Mutating a minibinder against a bacterial cupin domain-containing protein

The target is a bacterial cupin domain-containing protein.

Target sequence: MTTSTEGRTVTDSASDDGRPAVVLHASEITPRQRGGGARTIPLVSQQVGAKDFLNGITMFAPGSAIPEHIHNCDESVLILKGSAVAHIDGKQYPVSVGDNSFIPAGIQHFFHNTSETEELHIFWTYASTDATRTVIATGVTTRIDEEHGTNIA

Starting binder sequence: GDDDDEEEEEEEEEFEEYMSQMRRAARQGNDEEVERLIRALAARFRRKSAEGRPFSRAQEDDFANFAMYYRLSKRDGDFEAFDRLFLAQ

All structures and binding effects here are computed rather than measured, so experiments might show something different.

Binder D61, in helix 3, forms a salt bridge with target R34 and touches P67. Is the D61→F variant predicted to bind better or worse than the starting design?

Better; predicted binding improves, and this becomes the current lead. F61 lies against target R34, G35, I66, P67, R133 and V135, while binder D62 and N65 gain hydrogen bonds to the target backbone at G36 and A65. Filling this patch with a ring probably outweighs the lost salt bridge.

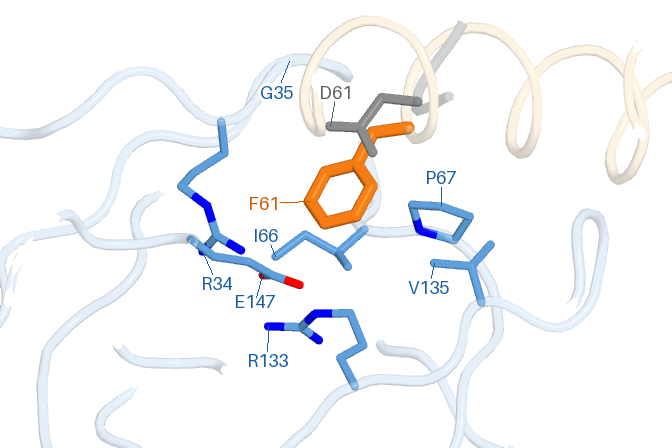
D61→F, with the old side chain in gray, the new one in orange, and target residues including R34, I66, P67 and R133 in blue. Dashes in these pictures mark polar contacts in a single prediction; the text follows the consensus of the predictions, so the two can differ.

Binder E60, in helix 3, touches target V135 and hydrogen-bonds to T138. Could you tell me whether E60→Q improves predicted affinity?

No, predicted affinity drops sharply. Q60 keeps the same contacts, but binder F61 loses target R133 and V135, and binder D62 loses its bond to target G36. The negative charge may help seat the helix near the target's arginines.

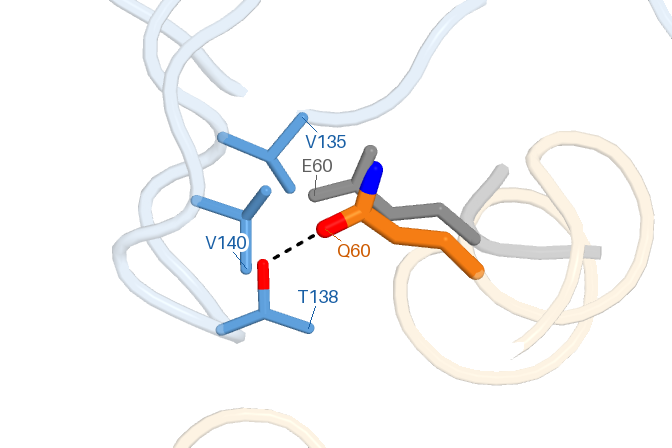
E60→Q beside target V135, T138 and V140.

Binder F45, in helix 2, rests on target T138. Would dropping F45→Y mean missing a better predicted binder?

No, modelled binding declines. Y45 still meets target T138 and also reaches V140, so the contacts do not explain the loss. The added hydroxyl may be costly to bury.

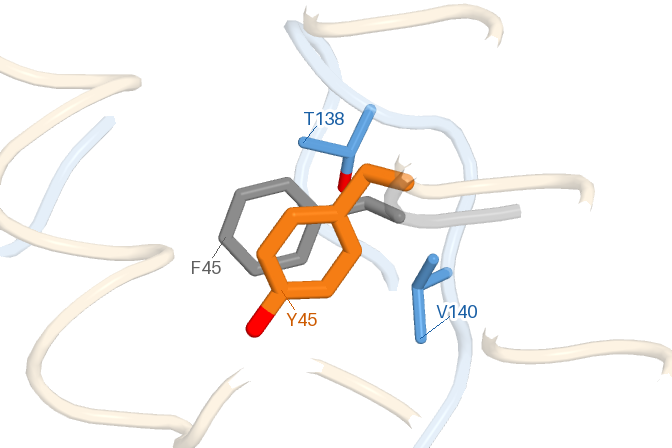
F45→Y with target T138 and V140.

Binder F61 contacts target R34, G35, I66, P67, R133 and V135. If I need predicted binding at least as good as the current lead's, does F61→L clear that bar?

No, it is predicted to fall far short. L61 reaches only target G35 and P67, and binder D62 and N65 lose their hydrogen bonds to the target backbone. Leucine seems too small to replace the broad, flat ring.

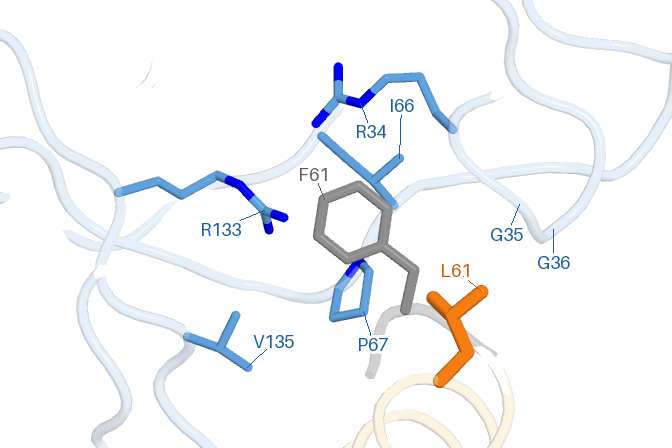
F61→L among target residues including R34, G35, I66 and P67.

F45→N puts a small amide in place of the binder ring that touches target T138. Is the variant expected to bind better or worse than the current lead?

Much worse, by prediction. The binder cannot be placed reliably on the target, so there are no new contacts to describe. Together with the tyrosine trial, this suggests that position 45 prefers a fully nonpolar side chain.

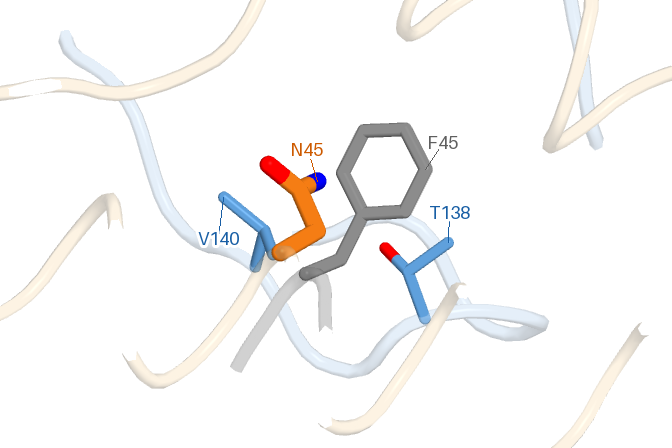
F45→N shown with target T138 and V140.

Binder F63, in helix 3, also leans on target T138. Does F63→H improve computed affinity?

No, computed affinity drops. H63 has no lasting target contact, binder R46 shifts its hydrogen bond from the backbone of target T138 to A137, and binder S49 and F61 lose target V140 and V135, respectively. Although binder N65 gains a bond to target G36, the smaller, more polar ring probably loosens the fit around target T138.

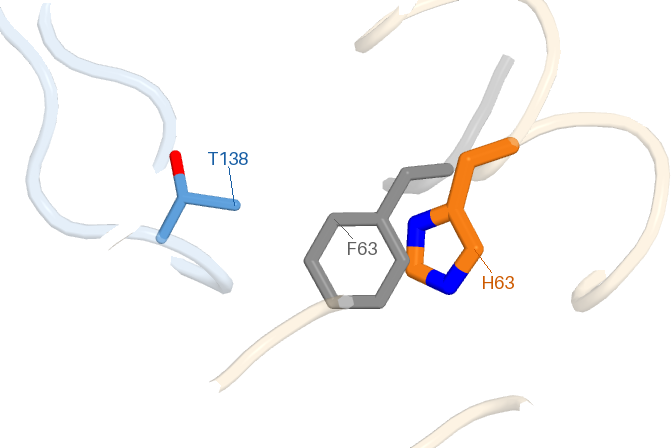
F63→H next to target T138.

Binder R57, in helix 3, lies against target T142 and E147. If I leave R57→G off the panel, do I lose a better predicted binder?

No, leave it off; predicted binding declines. G57 makes no stable contact with the target. Losing the side chain is the likely cost, and glycine's flexibility may also weaken the helix.

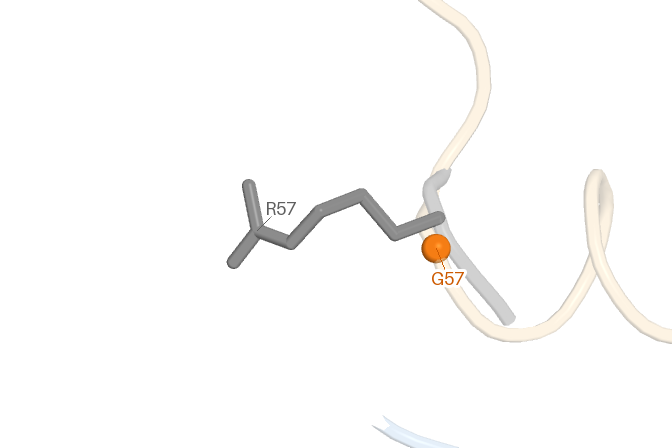
R57→G, with the old binder laid onto the new pose and no target residue near enough to draw.

Binder Y69, in helix 3, touches target H112 and hydrogen-bonds to it. Is Y69→F predicted to be at least as good as the current lead?

Yes, it is predicted to surpass it, and the current lead becomes D61→F/Y69→F. F69 gives up the hydrogen bond but sits against target A65, F110 and H112, and binder L85 now meets target G63. Without the hydroxyl, the ring probably settles more easily onto this largely nonpolar surface.

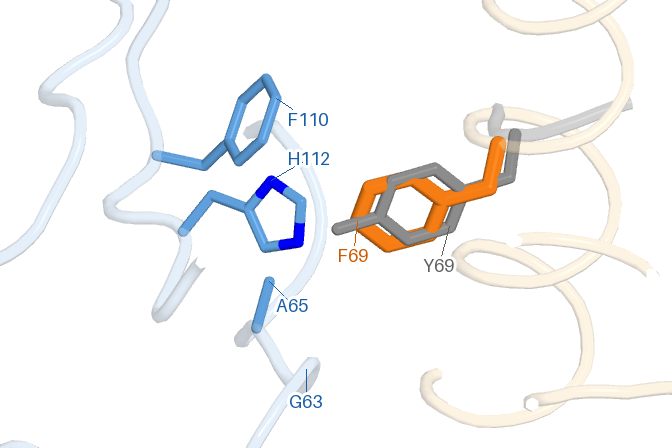
Y69→F with target G63, A65, F110 and H112.

With F69 in place, binder F61 touches target R34, I66, P67, R133 and V135. In this background, does F61→L make modelled binding better or worse?

Worse; modelled binding drops. L61 contacts target R34, G35, G36 and P67 but misses I66, R133 and V135, and binder D62 again loses its bond to target G36. Both leucine trials suggest that the ring's shape and reach matter beyond hydrophobicity alone.

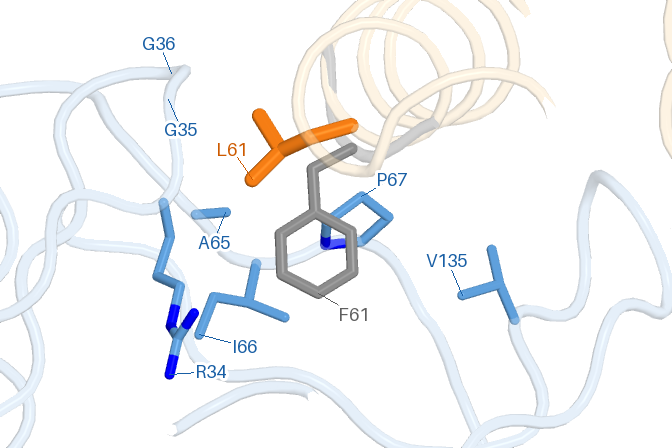
F61→L in the F69 background, with target residues including R34, G35, G36 and P67.

Binder D76, in helix 3, has no consistent contact with the target. Can you tell me whether D76→R raises predicted affinity?

No, predicted affinity is steady, and the mutation is not carried forward. R76 does not engage the target either, which is probably why the charge reversal is tolerated.

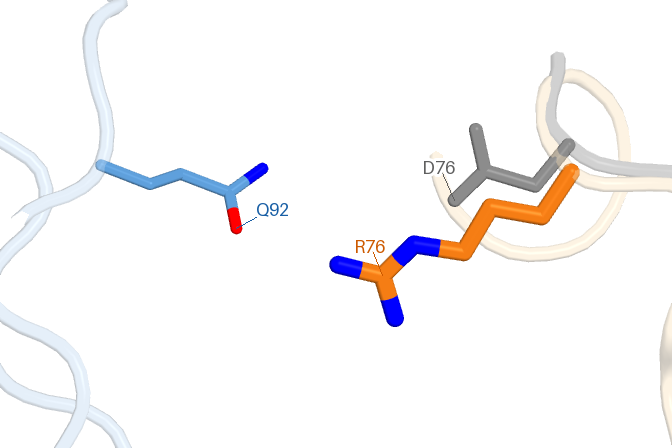
D76→R shown with target Q92.

Binder S49, in helix 2, touches target V140. Would skipping S49→I mean passing up a better predicted binder?

No, it is expected to bind about the same, so S49 stays. I49 still touches target V140, as binder E60 now does, while binder R46 no longer rests against target T138. These small shifts may cancel out.

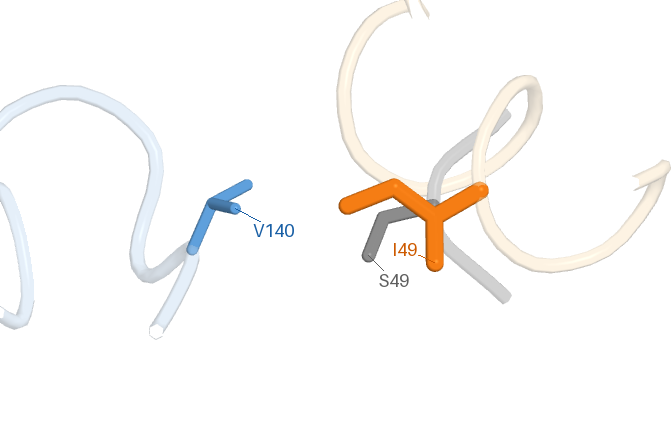
S49→I beside target V140.

Binder N65, in helix 3, hydrogen-bonds to the backbone of target A65 and touches P67. Does N65→L meet the bar of the current lead's predicted binding?

No, the prediction falls short. L65 contacts target G36, A65 and P67, but its side chain cannot form the hydrogen bond. That bond appears to be worth more here than added nonpolar contact.

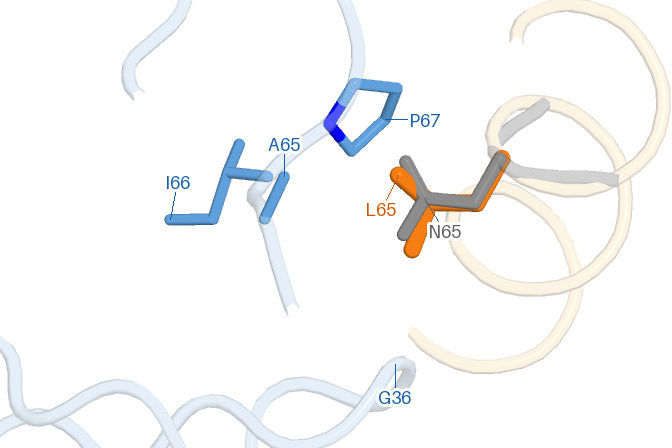
N65→L with target G36, A65, I66 and P67.

Binder A42, in helix 2, only grazes target A137. Should I expect A42→I to bind better or worse than the current lead?

Worse; computed binding drops. I42 makes fuller contact with target A137, so contacts alone do not account for the result. The bulky, branched side chain may crowd a space that suits alanine.

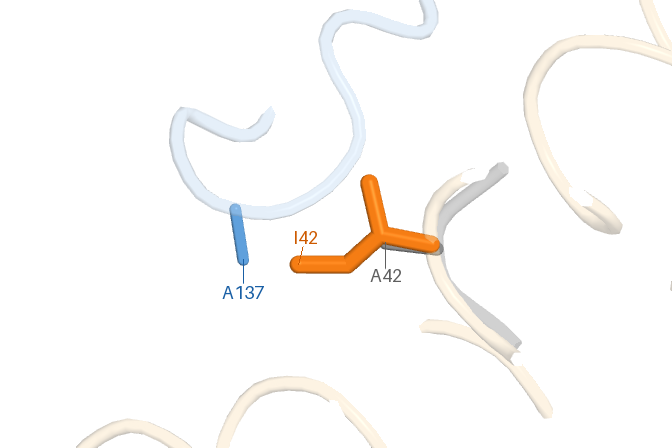
A42→I next to target A137.

Binder R46, in helix 2, lies along target T138. Does R46→K improve modelled affinity?

No, modelled affinity holds about level, and R46 stays. K46 also lies along target T138, although binder R57 loses touch with target T142. Either long, positive side chain seems able to serve here.

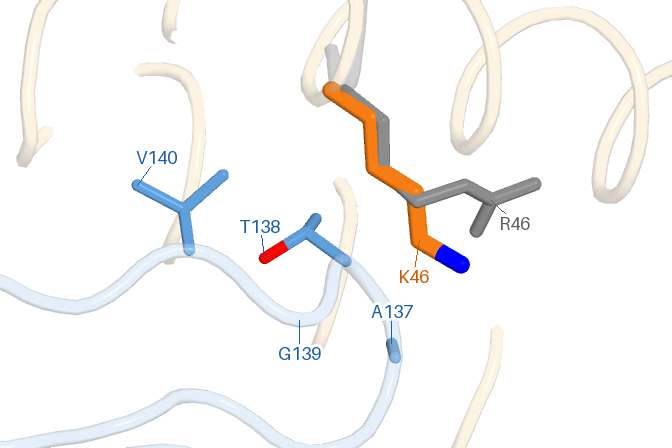
R46→K with target A137, T138, G139 and V140.

Binder F69 sits against target A65, F110 and H112. Would cutting F69→L from the panel cost me a better predicted binder?

No, cut it; predicted binding declines. L69 only brushes target G63 and H112. Leucine probably lacks the reach and flat face needed to cover this aromatic patch.

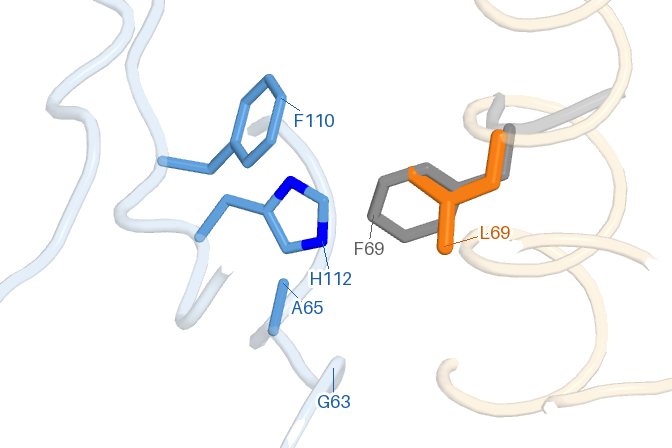
F69→L with target G63, A65, F110 and H112.

Binder R84, in helix 4, forms a salt bridge with target E116. Is R84→Q expected to bind at least as well as the current lead?

Yes, it roughly matches it in the prediction, though it does not replace it. Q84 has no persistent target contact, so the bridge apparently adds little, as is common for charge pairs exposed to water.

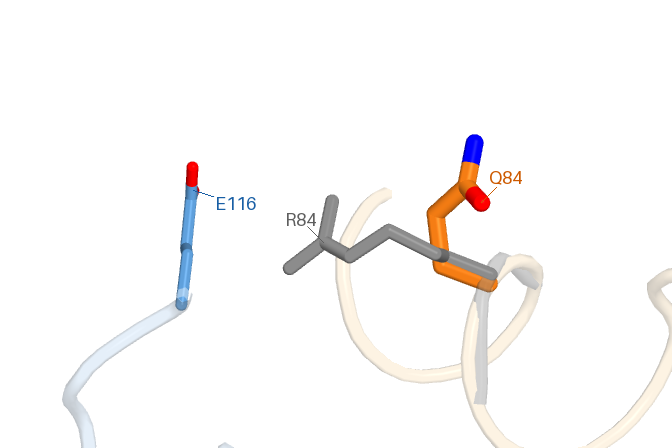
R84→Q shown with target E116.

In the current lead, binder R57 forms a salt bridge with target E147 and hydrogen-bonds to T142 and the backbone of R133 and V140, close to R133's positive charge. Is R57→E predicted to bind better or worse?

Better; predicted binding improves, and the mutation joins the current lead. E57 trades those contacts for salt bridges with target R34 and R133, while binder F61 loses target V135. Turning repulsion into attraction is the likely gain. Glycine also removed the positive charge but offered nothing in return.

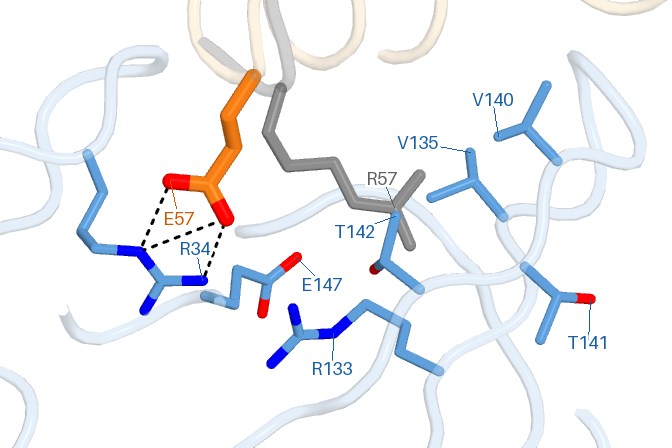
R57→E among target residues including R34, R133, T142 and E147.

The best design overall is R57→E/D61→F/Y69→F, which is predicted to bind far better than the starting design and has a confidently modelled interface.

Final binder sequence: GDDDDEEEEEEEEEFEEYMSQMRRAARQGNDEEVERLIRALAARFRRKSAEGRPFSEAQEFDFANFAMFYRLSKRDGDFEAFDRLFLAQ

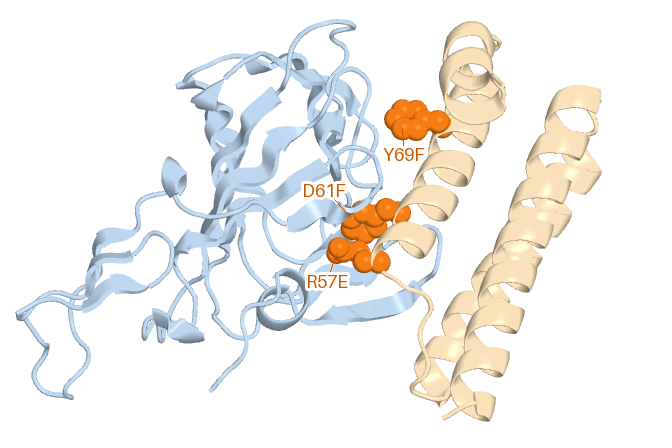
The whole final complex, with the target in pale blue, the binder in pale orange, and the side chains changed from the start as orange spheres.

What does this target want from a binder?

The predictions favor an interface carried mainly by binder helix 3, with phenylalanine at position 61 against target R34, G35, I66 and P67, and at position 69 against target A65 and H112. Binder A64, M68 and L72 extend the nonpolar face over target P67 and F110, though no trial tests them.

They also favor a few well-placed polar groups: glutamate at binder position 57 for target R34 and R133, glutamate at 60 for target T138, and asparagine at 65 for the backbone of target A65. Around target T138, they favor phenylalanine at binder positions 45 and 63, with either arginine or lysine at 46. Binder positions 49, 76 and 84 tolerate the mutations tried.

In the binder, the predictions argue against shrinking the rings at 61 and 69 to leucine, adding polarity at 45 or 63, or using isoleucine at 42, glycine at 57, glutamine at 60 or leucine at 65. Extra contacts alone do not ensure better predicted binding; the side chain's shape and charge apparently have to suit the patch it meets.